# Substitutions in a minibinder against a Streptomyces DNA primase

The target, a Streptomyces DNA primase or possibly one domain of it: MADELVTVPVGVAWDVARLPAAEGWRTVQILQNLGEAGPVLLGPKGVEVMVPVGAAHDWDLPGARVLARAEHVDVPPPRVVAPHTRHRHTWIVPPTGEPAVLTDADALYGAYAAALATGASAR

The starting binder, 86 residues long: NSNLNLSISSIRQLFLDLFIMVTDGKPSPFIPEKNKKIIKKLYEIYKKEGKEGLRKVLKGVSDDFLDDFVELLEEAAELGIFDLIN

Co-folded model of the target and the binder:
Amino acid sequence: MADELVTVPVGVAWDVARLPAAEGWRTVQILQNLGEAGPVLLGPKGVEVMVPVGAAHDWDLPGARVLARAEHVDVPPPRVVAPHTRHRHTWIVPPTGEPAVLTDADALYGAYAAALATGASAR
Amino acid sequence: NSNLNLSISSIRQLFLDLFIMVTDGKPSPFIPEKNKKIIKKLYEIYKKEGKEGLRKVLKGVSDDFLDDFVELLEEAAELGIFDLIN
């Protein structure tokens, strides 16, 4: 009965792009509308998008950070889907399948850039 | 005087909106203004009537969900988020 968070190393099964929560939420909506969203987590540090290992190394957009291999992320069980949470962690898009289909890094970059532009004009 | 009539789906969306604002430490233009105002009103109900006042408005939620909601409301207030909502 594992309702607890699991600490998972970055750079093994996937890399992580961490986005501010509001822009990340919008980014995920864009990706979902395109049918391109892989696993996406919302946690206390923002929206974390799982991408293929090594795919997101050239990011230059503000607010985004690609986590290093020395880092870890805490993930809840796949059944903990928004708005249900465990310790301030929830899946916006839960992992499915083995292996899970990840978000393409170029698609993520474009969606995040679009979200930044939309947020600036919504002001 | 709590005249909010919130469906369970609305309550769940308000929770997520609050979660987003707390995570970023600020309100967001991506969150509907109506929802930000309702969240601020929920905090005012909590301040005045405590957790039990909030429970009367957030009908049909578990105790765990309510506790999480309260924690986020308190953190949002501490971060000054409600001062940025009209």

The site on the target combines a helical edge (A21, A22, E23, W25, R26, T118), strand residues L42 and T90, and loops carrying G43, P44 and the stretch from A82 to R88. The binder's first helix lies across it, with F30 in the following loop reaching the helical edge and the fourth helix facing target T85 and R88.

All structures and binding effects described here are predicted by computer, and none is measured in a laboratory. Each step makes substitutions in the parent, the best design so far.

## Step 1: F19M+D68E

F19M+D68E outperforms the starting design in silico and becomes the parent. In the first helix, M19 keeps the phenylalanine's contacts with target L42, T85 and R88, and exchanges G43 for T90. In the fourth, E68 hydrogen-bonds to target T85 just as the aspartate does. Flexible methionine may fit better than a rigid ring, but either substitution could account for the gain.

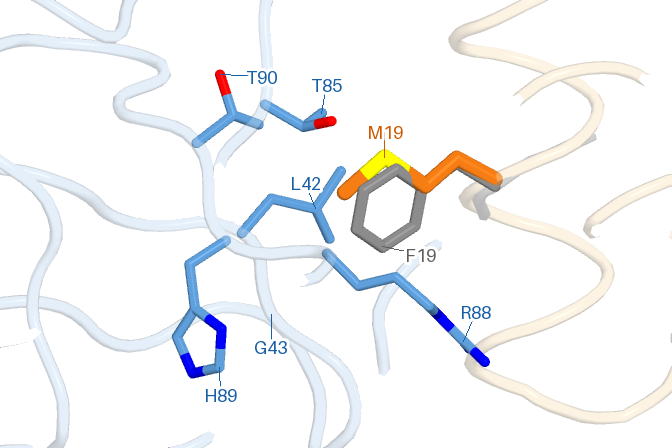
F19M beside target L42, T85, R88 and T90, with the old side chain gray, the new one orange and the target's residues blue. Each close-up shows one of several predicted models, with close polar atoms joined by dashes; only those that persist from model to model count as bonds in the text.

## Step 2: S28M+F30A

With S28M+F30A, the binder is far less likely to bind, by the model, and no reliable pose emerges. Both positions are in the loop. The parent's S28 only grazes target A22, whereas F30 rests against A22, E23, R26, T118 and G119. Alanine cannot cover that surface, which is a plausible cause, though the larger residue at 28 may contribute.

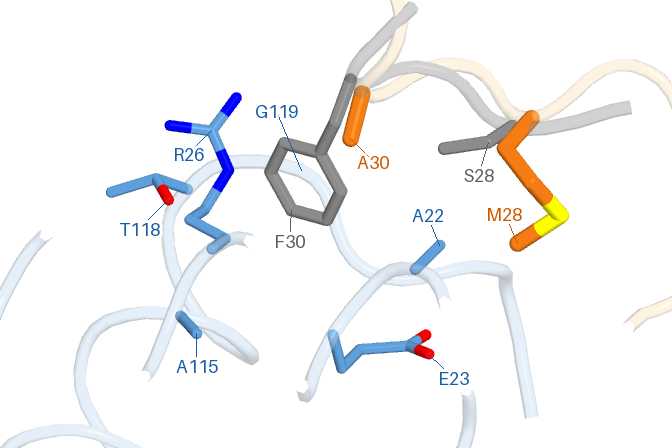
F30A and S28M near target A22, E23, R26 and T118.

## Step 3: L16V+M19K

L16V+M19K underperforms badly in silico, leaving the binder's placement uncertain. The parent's L16 meets target W25, A82 and P83. Valine is shorter and less suited to a helix, while lysine at 19 would bring a positive charge next to target L42 and R88. Either could disrupt the packing.

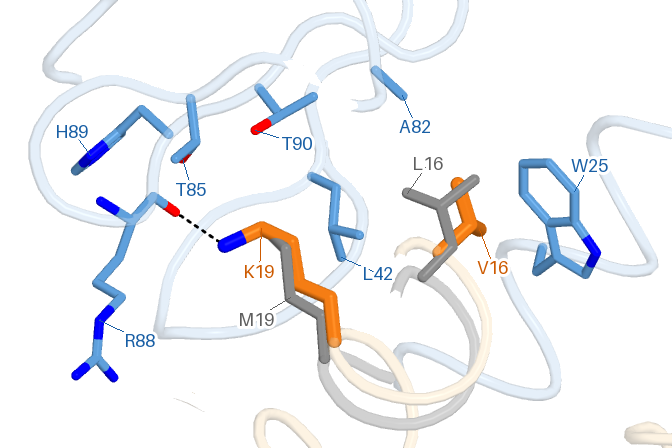
M19K and L16V near target W25, L42, A82 and R88.

## Step 4: T23L+F65D

By the model, T23L+F65D is far more likely to bind, and it becomes the new parent. In the first helix, T23 touches target A21 and P44, and leucine extends this to L42 and G43, plausibly burying more nonpolar surface. In the fourth helix, F65 hardly reaches target P83, whereas aspartate sits against P83 and H84 and hydrogen-bonds to H84.

Nearby, binder R12 shifts from target P83 to A82, and binder Q13 meets W25. Both substitutions add contacts, so the credit cannot be divided.

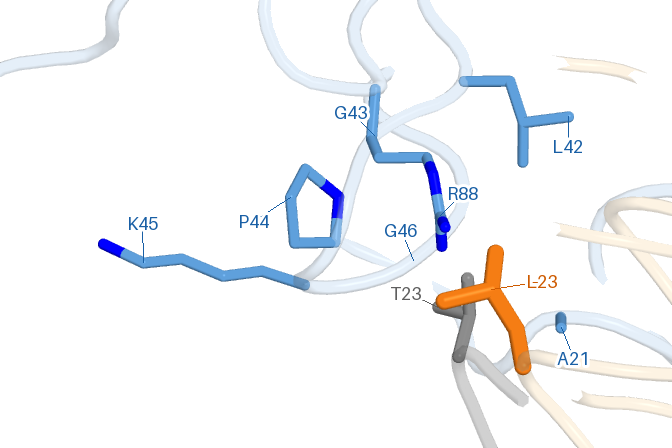
T23L beside target A21, L42, G43 and P44.

## Step 5: S10E+Q13T

S10E+Q13T performs about as well as the parent in silico and is not kept. Position 10 in the first helix has no lasting target contact as serine or glutamate. T13 loses the glutamine's contact with target W25, while binder D17 gains a hydrogen bond to that tryptophan, perhaps compensating.

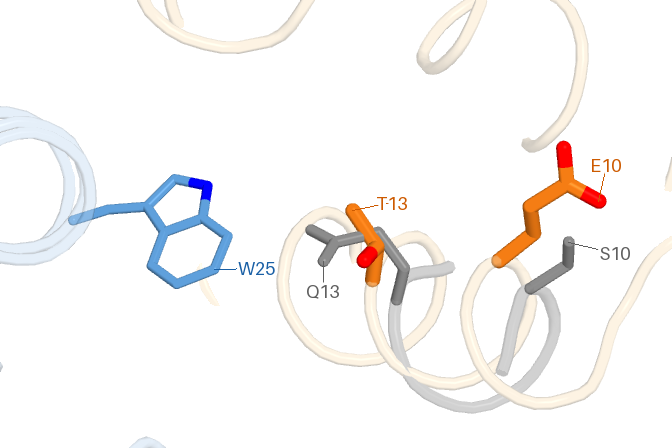
Q13T and S10E, shown with target W25.

## Step 6: M19F+F30L

The model rates M19F+F30L less likely to bind, so the parent stands. F19 keeps the methionine's contacts with target L42, R88 and T90 and adds G43. L30 keeps those of the ring with target A22, E23, R26 and T118 and adds G119. These contacts do not explain the decline, although binder E68 also stops packing against target R88.

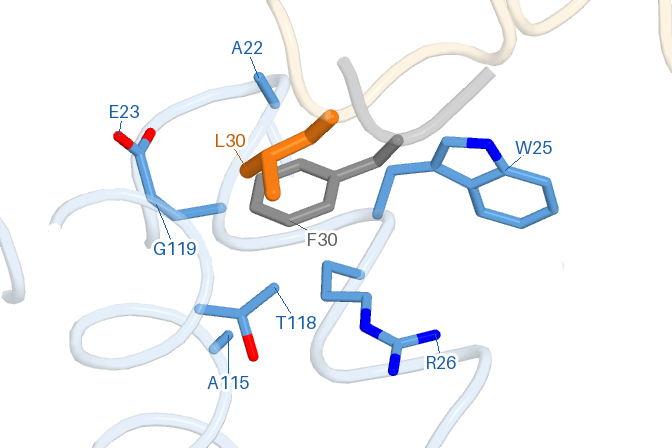
F30L beside target A22, E23, R26, T118 and G119.

## Step 7: Q13T+F30L

Q13T+F30L is about level with the parent in silico and does not replace it. T13 just brushes target W25, which again gains a hydrogen bond from binder D17. L30 gives up target R26 for G119, and binder L16 reaches target I92. Leucine at 30 can be tolerated, at least in this pairing.

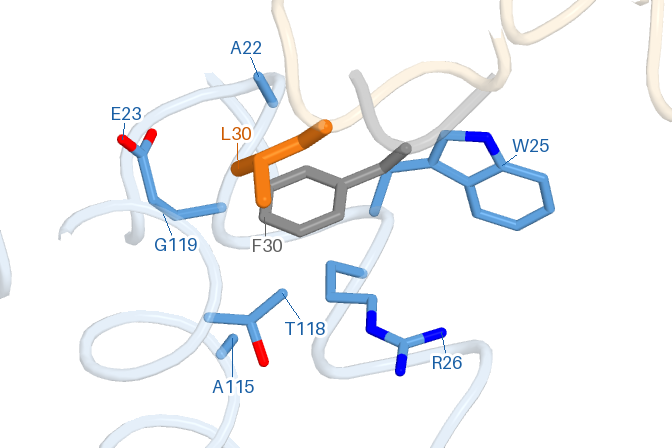
F30L among target A22, E23, T118 and G119.

## Step 8: S10E+F30L

In silico, S10E+F30L underperforms the parent. E10 again has no stable target contact, and L30 touches all of the phenylalanine's partners plus target G119. Since S10E is harmless alongside Q13T, suspicion falls on leucine, which may cover the patch less snugly than a flat ring. Step 7 shows that any such cost can be small or offset.

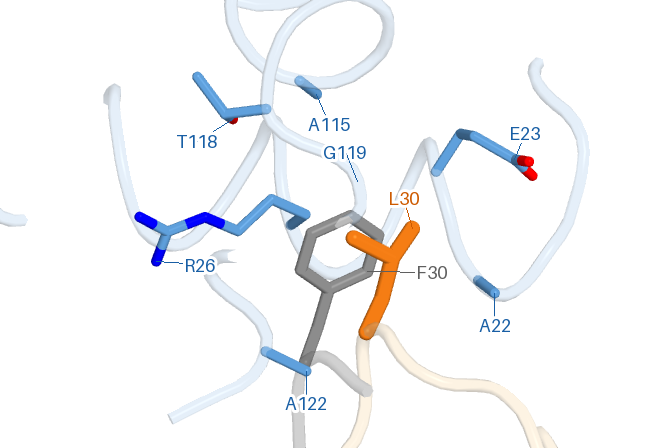
F30L with target A22, R26, T118 and G119.

## Step 9: F30L+V70I

F30L+V70I is less likely to bind, by the model. Position 70 in the fourth helix makes no consistent target contact with either side chain, and L30 has the same partners as F30. The contacts offer little explanation, but across its pairings F30L tends to cost something and never brings a gain.

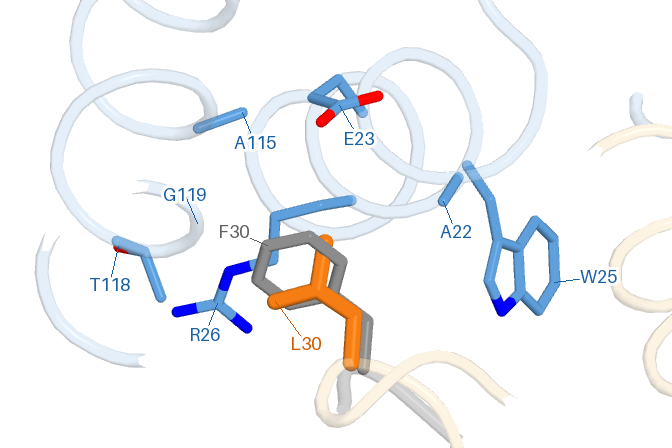
F30L next to target A22, E23, R26 and T118.

## Step 10: L16A+E75L

L16A+E75L underperforms by a wide margin in silico, and the model finds no dependable pose. Alanine removes most of the side chain that the parent sets against target W25 and A82. Leucine at 75, in the fourth helix, cannot form the glutamate's salt bridge with target R88. Either loss, or both, could be responsible.

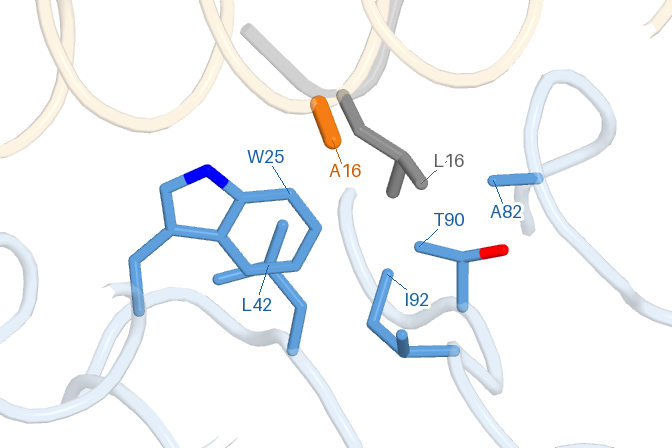
L16A near target W25, L42, A82 and I92.

## Step 11: F30T+L72W

The F30T+L72W design is much less likely to bind, by the model. Small, polar T30 retains only target R26, losing A22, E23 and T118. In the fourth helix, W72 contacts target R88 as leucine does, but binder M19 and E68 no longer pack against that arginine. The uncovered patch at 30 recalls step 2, and crowding by tryptophan may add to the damage.

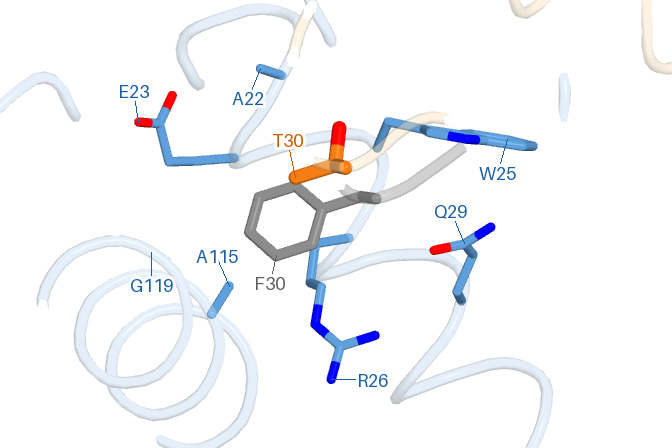
F30T beside target A22, E23 and R26.

## Step 12: R12D+S28P

R12D+S28P underperforms heavily in silico. In the first helix, R12 lies against target A82, while the shorter, oppositely charged D12 meets P83 instead. P28 settles against target A22, but binder F30 loses target E23 and binder L23 loses G43. Proline may reshape the loop, though its effect cannot be separated from the charge reversal.

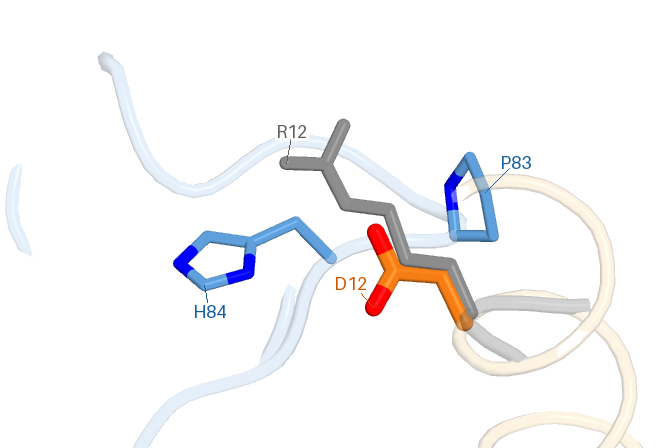
R12D near target P83 and H84, with the old binder laid onto the new pose.

## Step 13: R12K+L16I

R12K+L16I leaves the binder less likely to bind, by the model. Both substitutions are conservative: K12 still touches target A82, and I16 still touches W25 and A82. However, binder M19 loses target T90, binder L23 loses L42, and binder D65 loses its packing on P83. Isoleucine branches closer to the backbone than leucine, and this or the lysine may shift how the helix sits.

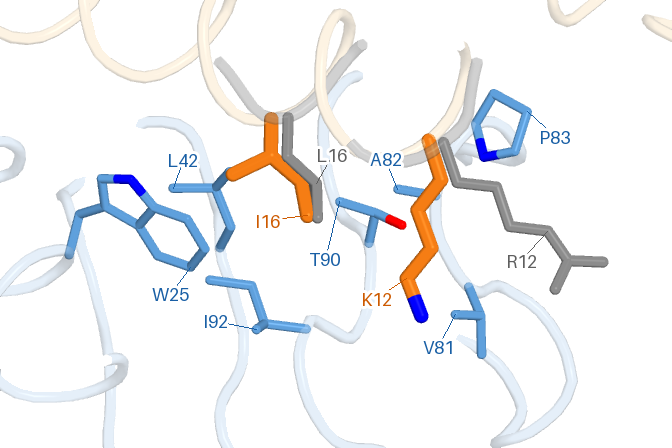
L16I and R12K beside target W25, A82 and P83.

## Step 14: L23K+S28N

In silico, L23K+S28N underperforms severely. K23 keeps target A21 and P44 but loses L42 and G43, and it now meets K45, another positive residue. N28 makes firmer contact with target A22 than serine does. The lost nonpolar packing and possible repulsion point to position 23, although every design altered at 28 has also fared poorly.

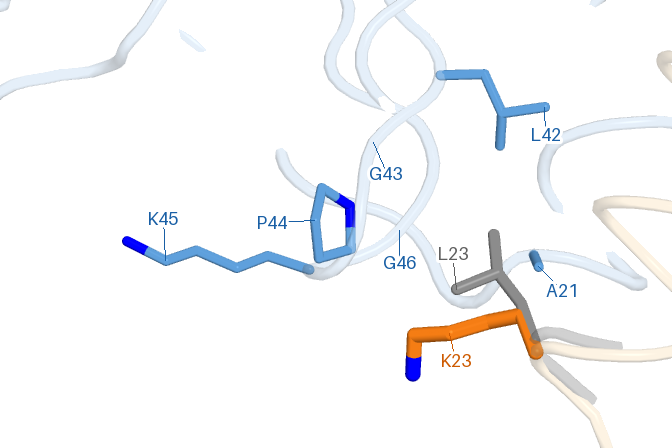
L23K beside target A21, L42, P44 and K45.

## Step 15: D65F+E68D

D65F+E68D, which restores two starting residues, is far less likely to bind, by the model. F65 has no persistent target contact, so the packing on P83 and H84 and the hydrogen bond to H84 disappear. The shorter D68 barely reaches target T85 and lacks the salt bridge that the parent's E68 makes with R88. L23 is still present, so it evidently cannot sustain the predicted gain by itself.

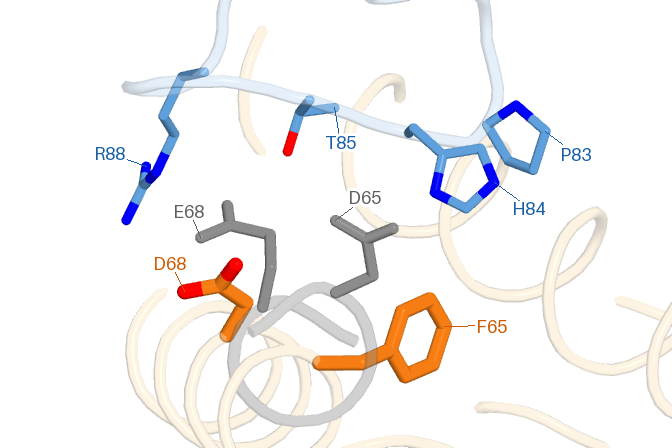
D65F and E68D near target P83, H84, T85 and R88.

## Step 16: I20M+E68W

I20M+E68W greatly underperforms in silico, with no convincing pose. In the parent's first helix, I20 nestles against target A21, W25 and L42, where the longer methionine may fit poorly. Tryptophan at 68 removes a salt bridge with target R88 and adds considerable bulk. Without a pose, the cause stays open.

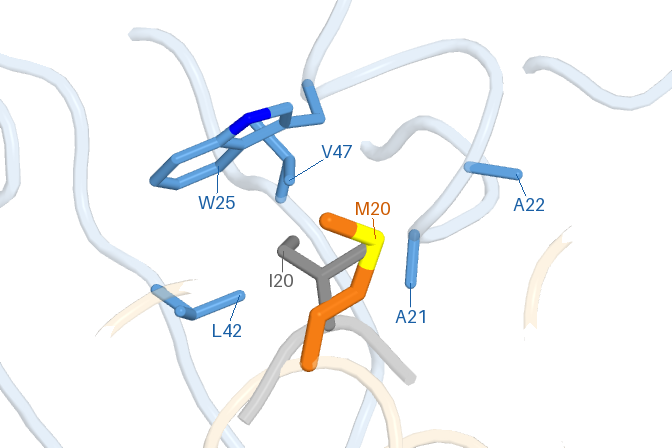
I20M near target A21, W25 and L42.

## Step 17: Q13D+E68R

By the model, Q13D+E68R is about as likely to bind as the parent, which is retained. D13 loses target W25, and binder D17 again supplies a hydrogen bond there. R68 only skims target T85, and the salt bridges to R88 from binder positions 68 and 71 are both lost. Those bridges therefore look dispensable, which suggests that losing D65 is the larger problem in step 15.

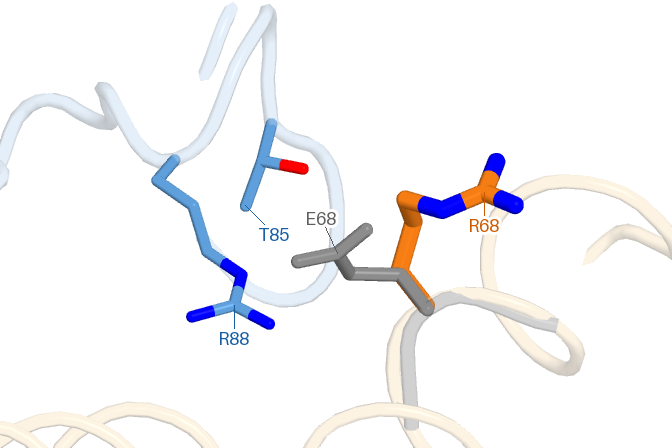
E68R near target T85 and R88.

## The best design

The best design comes from step 4 and carries F19M+T23L+F65D+D68E. It far outperforms the starting design in silico, and its interface is predicted with confidence.

Its sequence: NSNLNLSISSIRQLFLDLMIMVLDGKPSPFIPEKNKKIIKKLYEIYKKEGKEGLRKVLKGVSDDDLDEFVELLEEAAELGIFDLIN

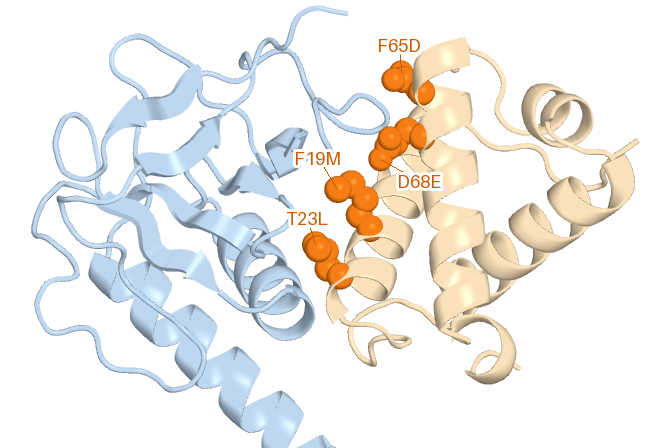
The final complex, with the target pale blue, the binder pale orange and the side chains that differ from the start as orange spheres.

## What this target wants from a binder

The predictions favor a nonpolar face on the binder's first helix: L16 against target W25 and A82, M19 against L42 and T90, I20 against A21 and W25, and L23 across L42, G43 and P44. In the loop, they favor a large hydrophobic side chain at 30 covering target A22, R26 and T118, with phenylalanine generally ahead of leucine.

On the fourth helix, they favor aspartate at 65, where it can hydrogen-bond to target H84. Binder E68, E71 and E75 pair with target R88, though the first two bridges appear expendable. Binder positions 10 and 13 tolerate the polar replacements tried.

The predictions argue against shrinking binder residues 16 or 30, placing lysine at 19 or 23, or putting tryptophan at 68 or 72, and they give no reason to replace R12, I20 or S28. Because the substitutions come in pairs, each of these preferences remains an inference.